User: How does a binder grip a patch of exposed hydrophobic side chains while also satisfying the charged and hydroxyl groups beside it? The target is a response regulatory domain-containing protein from unclassified Acidobacteriota.

Target sequence: MGEGTRVAMVVPNLFLRVPVEAAVRSAGFSALSFADAQQAERSGCEVVIADLEALGGDPAGAVRGLVGGGKTVLAFGPHVQGEMLAAARAAGAVVLPRSVFLTRLPELLAAAVGRSAT

Starting 93-residue minibinder: GEEEEEDEELDFLFIIAQFIEAIVEELKEEAERAPPAERRRLLELHARLIRKSRQLRRAFRRGDRRAFFRDLRQFEEFARYVQAFLERRRRRR

A model of the two together, with the target as the first chain:
């Protein structure tokens, strides 16, 4: 999965998408942007990075759909929305506050891609 | 409340700082490769982005919420232009 691995992104906010794309590319992967979770779910990408605020009125439900479809979901949101973060985590995503997500993204991507033994 | 609204504005400023850091690095890399005429244009885009960012911070500091969100929209519009410009250059290479 290291040779041109494709990482789906549901990060429509330009201000977040650009730095996330840069981090994905720096890790050696291809970043593919989608408008919503349904498009990311239908993609061939096994890893999805999602902005929880972009997933509509039920972010945890969107995460469950992605995880149920076999995707590894790396997600972020505002640190002040602890209930949303906790619900997405319970739905199966690896979730971090967005203030630290970019710093931790290289290790999260390595774990998601290199450790998909399950 | 007013505290939640100020937290929202600070959150946008943090996000914008992350965006600027990433796109400035890409603009720098492109400017190093570019012919002089294109380099000048790339540096102008960088300077305009920084000016719009400062305008946004000024609106925040004076507590003018209407100006802040107007300036945020203007910043976003210009940022889309810069990103589209950079994406087109990447595709040519």
């Amino acid at each position: 999965m290291g040779e041109g691995t494709r990482v789906a992104m549901v990060v429509p906010n330009l201000f977040l998408r650009v730095p996330v794309e840069a981090a994905v590319r720096s890790a050696g992967f291809s970043a593919l942007s989608f408008a919503d979770a349904q498009q990311a779910e239908r993609s061939g990408c096994e890893v999805v990075i999602a902005d929880l605020e972009a997933l509509g009125g039920d972010p945890a439900g969107a995460v469950r759909g992605l995880v149920g479809g076999g995707k590894t979901v790396l997600a972020f949101g505002p640190h002040v929305q602890g209930e949303m973060l906790a619900a997405a985590r319970a739905a199966g995503a690896v979730v971090l506050p967005r203030s630290v997500f970019l710093t931790r993204l290289p290790e999260l991507l390595a774990a998601a891609v290199g450790r998909s033994a399950t | 409340g007013e505290e939640e609204e100020e937290d929202e504005e600070l959150d946008f400023l943090f996000i914008i700082a992350q965006f600027i850091e990433a796109i400035v690095e890409e603009l720098k890399e492109e400017a190093e490769r570019a012919p002089p005429a294109e380099r000048r244009r790339l540096l102008e885009l960088h300077a305009r982005l920084i000016r719009k960012s400062r305008q946004l911070r000024r609106a925040f500091r004076r507590g003018d919420r209407r100006a802040f969100f107007r300036d945020l929209r203007q910043f976003e519009e210009f940022a889309r232009y810069v990103q589209a410009f950079l994406e087109r250059r990447r595709r040519r290479r």

Expert: The binder starts with helices 1 and 3 against target Leu14, Phe15, Leu16, Val18, Pro19 and Leu102, while its Asp11 forms a salt bridge with target Arg98. All structures, gains, losses and ties here are computed estimates, not measurements.

User: What is expected from glutamine in place of the binder's Phe14 and glycine in place of Ala79?

Expert: Binding is predicted to be comparable. On helix 1, Gln14 rests against target Ser99 as phenylalanine does, suggesting the ring is dispensable. On helix 3, Gly79 only grazes target Phe15. The starting sequence remains the working design.

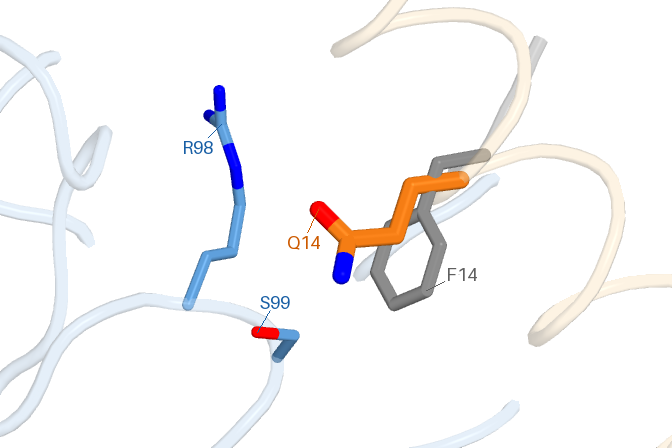
Glutamine in place of Phe14 near target Arg98 and Ser99, with the old side chain gray, the new orange and target residues blue. Here and below, any dashes link polar atoms that lie close in one sampled model; a bond that most other predictions lack is treated as absent in the text.

User: Is binding better with tryptophan in place of Phe19 and proline in place of Glu76?

Expert: No, it is predicted to be worse. Binder Phe19 and Glu76 both meet target Phe15, and the variant has no reliable placement. The larger ring may crowd the site, or proline may disrupt helix 3.

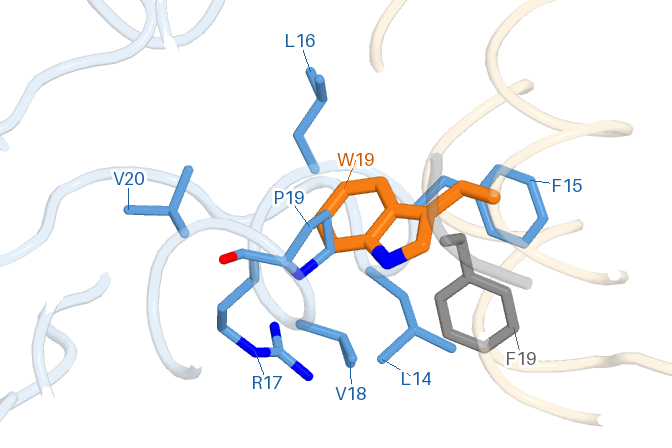
Tryptophan in place of Phe19, overlaid on the earlier pose, near target Leu14 through Val20.

User: Suppose it has glutamate in place of Ala79 and lysine in place of Arg80. Is it a poorer binder?

Expert: Yes, poorer in the prediction. Both original residues lie by target Leu14, and the new binding geometry is uncertain. Glutamate may bring a charge too near this hydrophobic surface.

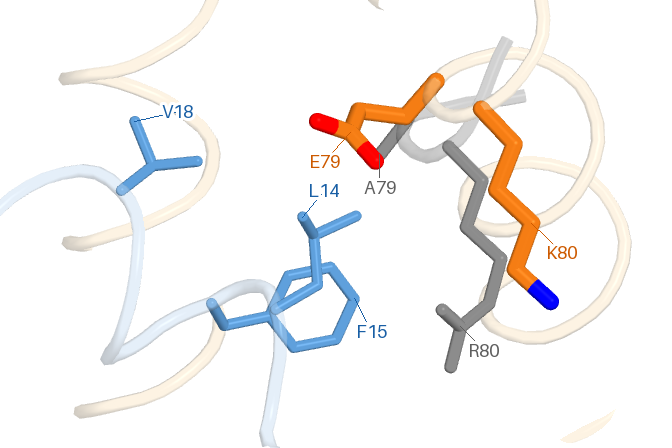
Glutamate in place of Ala79 and lysine in place of Arg80, near target Leu14, Phe15 and Val18.

User: Do leucine in place of Phe14 and histidine in place of Gln18 leave binding unchanged?

Expert: No, predicted binding rises greatly, and this becomes the working design. Binder Leu14 keeps the contact with target Ser99. Where Gln18 meets only target Leu102, His18 also reaches Pro19 and Thr103, hydrogen bonding to the latter. A polar ring plausibly suits this mixed surface, though either edit may contribute. Binder Asp11 also gains a hydrogen bond to target Ser99.

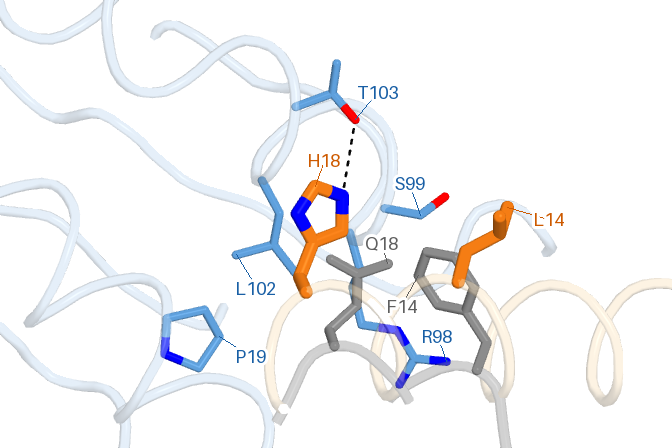
Histidine in place of Gln18 and leucine in place of Phe14, near target Pro19, Ser99, Leu102 and Thr103.

User: Do isoleucine in place of Glu8 and tyrosine in place of Ile15 make it stickier?

Expert: No, less sticky as modelled. Binder Tyr15 hydrogen bonds to the target's Arg98 backbone but gives up isoleucine's contact with target Phe15. The hydrogen bonds to target Ser99 and Thr103 vanish, perhaps because the ring displaces helix 1. Binder Ile8 makes no lasting contact.

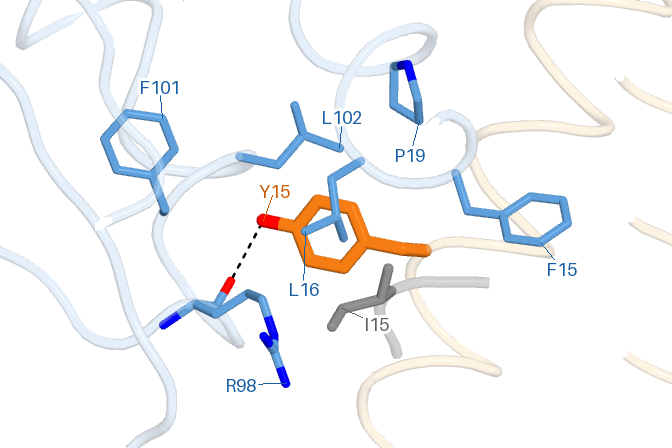
Tyrosine in place of Ile15, near target Phe15, Leu16, Arg98 and Leu102.

User: Frankly, are leucine in place of Phe19 and tryptophan in place of Arg80 bad news?

Expert: Yes, predicted binding suffers badly, with no dependable pose. Binder Phe19 covers target Phe15, Val18 and Pro19, which leucine may be too small to do. Tryptophan may also fit poorly where Arg80 lies along target Leu14.

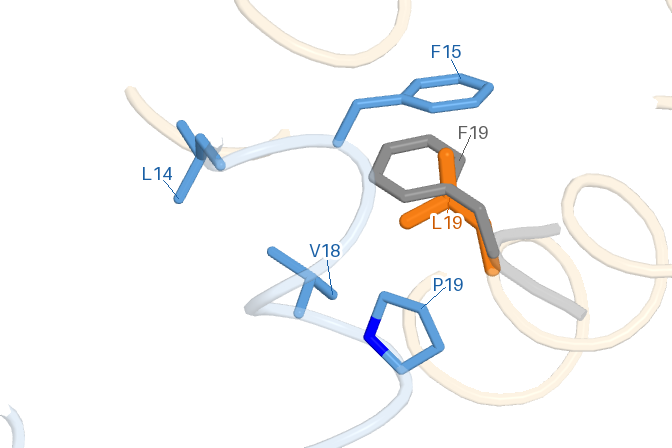
Leucine in place of Phe19, near target Leu14, Phe15, Val18 and Pro19.

User: What is expected from leucine in place of His18 and tyrosine in place of Phe19?

Expert: Binding is predicted to be greatly impaired. Binder Leu18 retains target Leu102 but loses Thr103 and its hydrogen bond, and neither new side chain holds target Pro19. Tyrosine's hydroxyl may also be costly to bury.

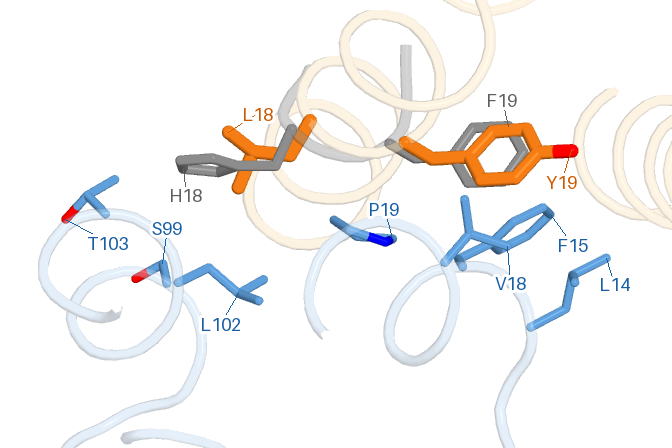
Tyrosine in place of Phe19 and leucine in place of His18, near target Phe15, Val18, Pro19 and Thr103.

User: Is binding better with serine in place of Ile15 and phenylalanine in place of Ala22?

Expert: No, it is computed to be far worse, and the pose is unresolved. Small, polar serine probably cannot replace isoleucine against target Phe15, Leu16 and Leu102. Phenylalanine may overfill alanine's space beside target Val18 and Pro19.

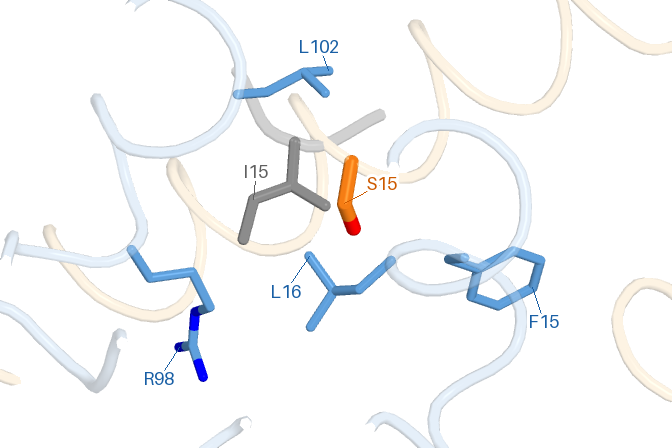
Serine in place of Ile15, near target Phe15, Leu16, Arg98 and Leu102.

User: With phenylalanine in place of His18 and tryptophan in place of Arg90, would it bind more poorly?

Expert: Yes, far more poorly by prediction. Binder Phe18 keeps histidine's neighbors but cannot hydrogen bond to target Thr103, suggesting a ring alone is insufficient. Trp90, on binder helix 3, removes a likely repulsion from target Arg25 but finds no stable contact.

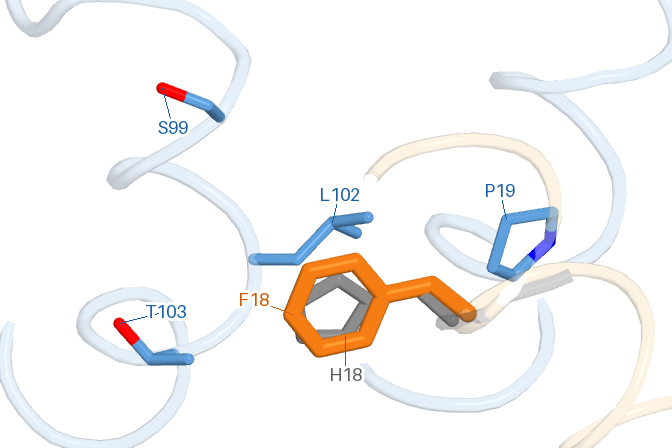
Phenylalanine in place of His18, near target Pro19, Leu102 and Thr103.

User: Do tryptophan in place of Phe19 and methionine in place of Ala22 leave binding unchanged?

Expert: No, predicted binding falls sharply. Both original residues press against target Val18 and Pro19, so enlarging them may cause crowding, although there is no trustworthy pose to confirm it.

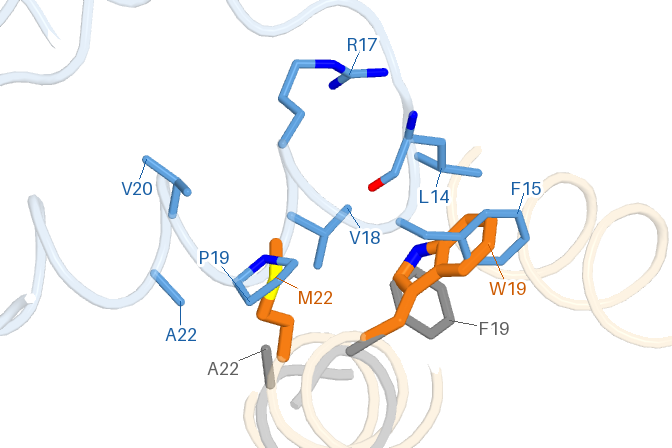
Tryptophan in place of Phe19 and methionine in place of Ala22, overlaid on the earlier pose, near target Phe15, Val18 and Pro19.

User: Do arginine in place of Lys52 and tyrosine in place of Ser53 make it stickier?

Expert: Yes, stickier as modelled, and both edits join the working design. These helix 2 positions have no persistent target contact before or after, so the contacts do not explain the gain.

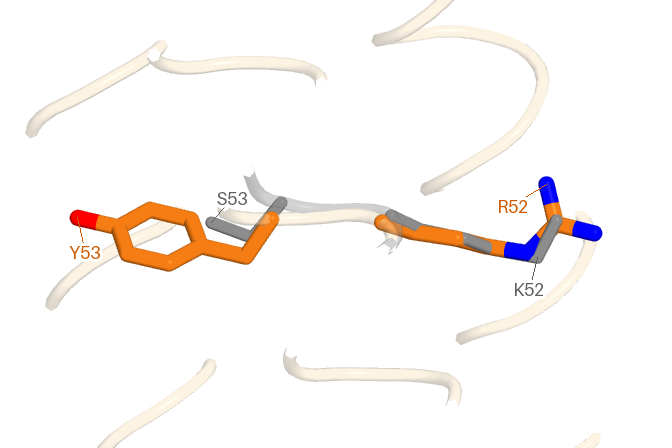
Arginine in place of Lys52 and tyrosine in place of Ser53, with no target residue close enough to draw.

User: Are aspartate in place of Phe12 and lysine in place of Glu76 bad news?

Expert: No, good news: predicted binding rises, and the working design takes both. On helix 1, Phe12 only brushes target Arg98, whereas Asp12 forms a salt bridge with it. Binder Lys76 lies against target Phe15 as glutamate does. The charge pairing is a plausible cause, though it is not isolated.

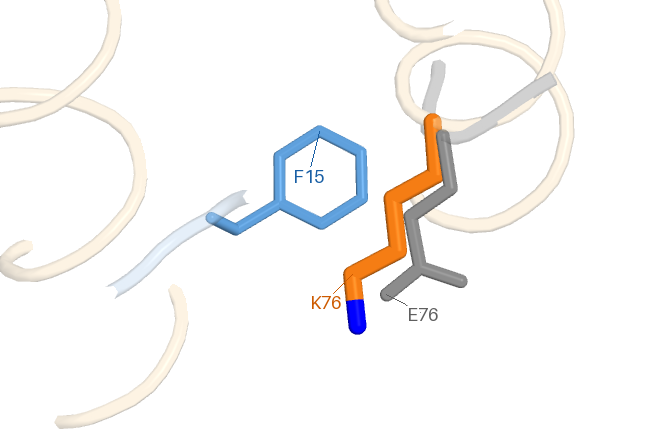
Lysine in place of Glu76, near target Phe15.

User: What is expected from glutamate in place of Asp11 and methionine in place of Ile15?

Expert: Weaker binding is expected. Binder Glu11 keeps the salt bridge to target Arg98 but loses the hydrogen bonds to Ser99, perhaps through its extra length. Binder Met15 holds target Phe15 and Leu16 but releases Arg98, Ser99 and Leu102. The hydrogen bond to target Thr103 also goes.

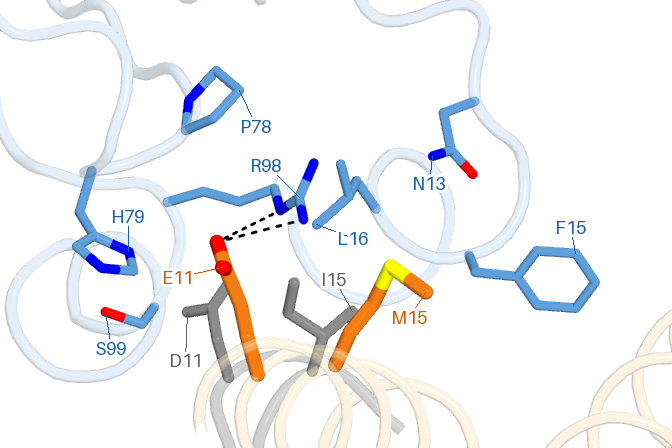
Methionine in place of Ile15 and glutamate in place of Asp11, near target Phe15, Leu16, Arg98 and Ser99.

User: Is binding better with alanine in place of Asp7 and aspartate in place of His18?

Expert: No, it is predicted to be far worse. Binder Ala7 loses only a glancing contact with target His79. Binder Asp18 loses target Thr103 and puts a charge against Pro19 and Leu102, which is probably unfavorable. The binder's Asp11 hydrogen bonds and Asp12 salt bridge disappear too.

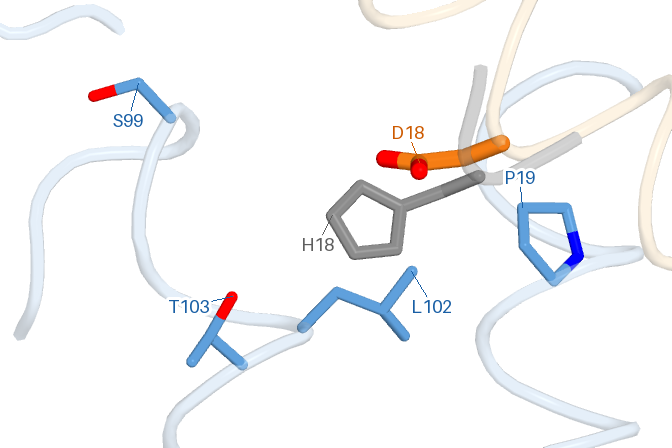
Aspartate in place of His18, near target Pro19, Leu102 and Thr103.

User: Suppose it has alanine in place of Glu8 and leucine in place of Ala79. Is it poorer?

Expert: Yes, poorer as computed. Binder position 8 stays marginal. Leu79 meets target Phe15 as alanine does, but binder Ile16 and Ala22 lose target Phe15 and Val18, respectively. The added bulk may nudge helix 1 away.

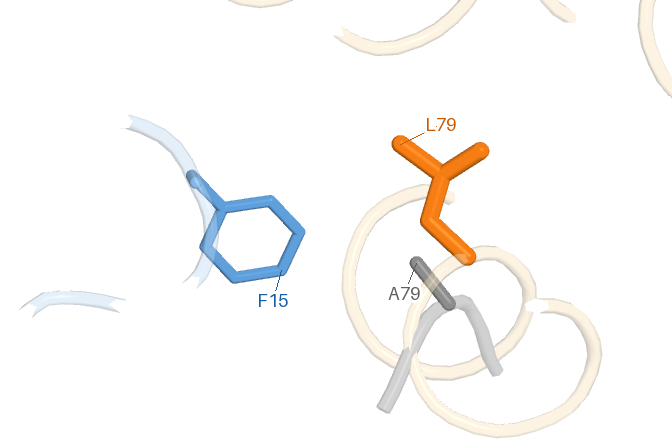
Leucine in place of Ala79, near target Phe15.

User: Do leucine in place of Glu8 and serine in place of Phe75 leave binding unchanged?

Expert: No, predicted binding goes down. Binder Leu8 settles against Val80 in a target loop, while Ser75 on helix 3 loses a faint contact with target Phe15. Binder Asp12 loses its salt bridge and Ile15 parts from target Ser99 and Leu102, which may outweigh the new packing.

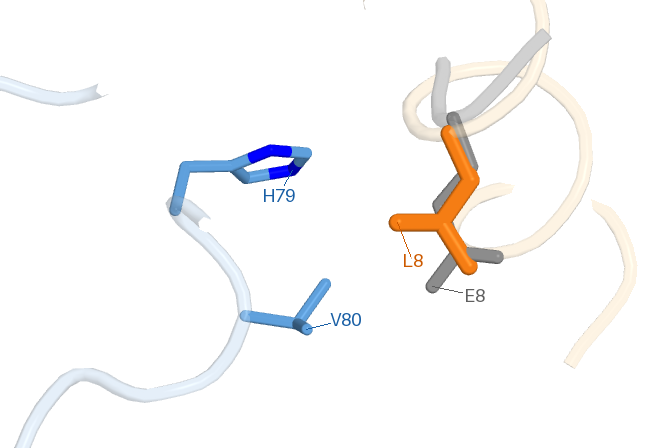
Leucine in place of Glu8, near target His79 and Val80.

User: Do methionine in place of Leu27 and leucine in place of Gln55 make it stickier?

Expert: No, about equally sticky by prediction. These positions, on binder helices 1 and 2, make no consistent target contact in either form. The working design stays as it is.

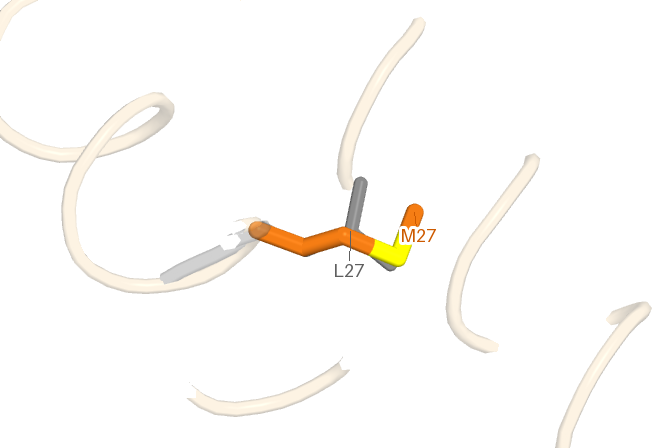
Methionine in place of Leu27, with no target residue close enough to draw.

User: Which design is best overall?

Expert: The one carrying Asp12, Leu14, His18, Arg52, Tyr53 and Lys76. It is predicted to bind far better than the start, with a confidently modelled interface.

Final sequence: GEEEEEDEELDDLLIIAHFIEAIVEELKEEAERAPPAERRRLLELHARLIRRYRQLRRAFRRGDRRAFFRDLRQFKEFARYVQAFLERRRRRR

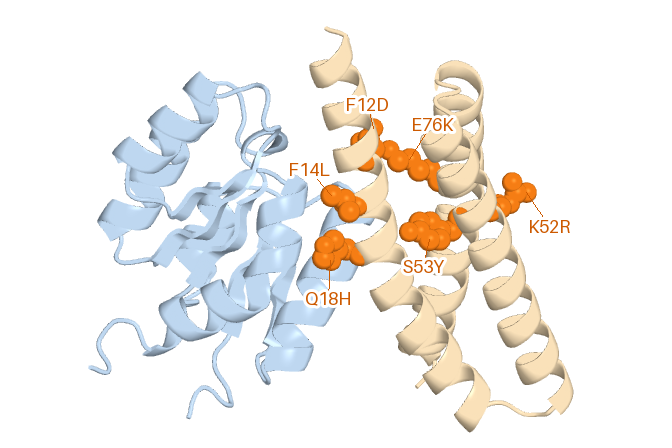
The final complex, with the target pale blue, the binder pale orange and side chains that differ from the start as orange spheres.

User: What does this target want from a binder?

Expert: The predictions favor a closely fitted hydrophobic center with polar partners at its edge, though paired edits leave each position's role an inference. On binder helix 1, they favor branched Ile15 across target Phe15, Leu16 and Leu102, aromatic Phe19 against target Phe15, Val18 and Pro19, and small Ala22 alongside. At the edge, they favor histidine at 18, which both packs and hydrogen bonds to target Thr103, and short acids at 11 and 12 facing target Arg98, with Asp11 also bonding to target Ser99. On binder helix 3, Lys76, small Ala79, Arg80 and Gln83 together cover target Leu14, Phe15 and Val18.

The predictions disfavor designs that replace binder Ile15, His18 or Phe19, enlarge Ala22 or Ala79, lengthen Asp11, or put proline at position 76.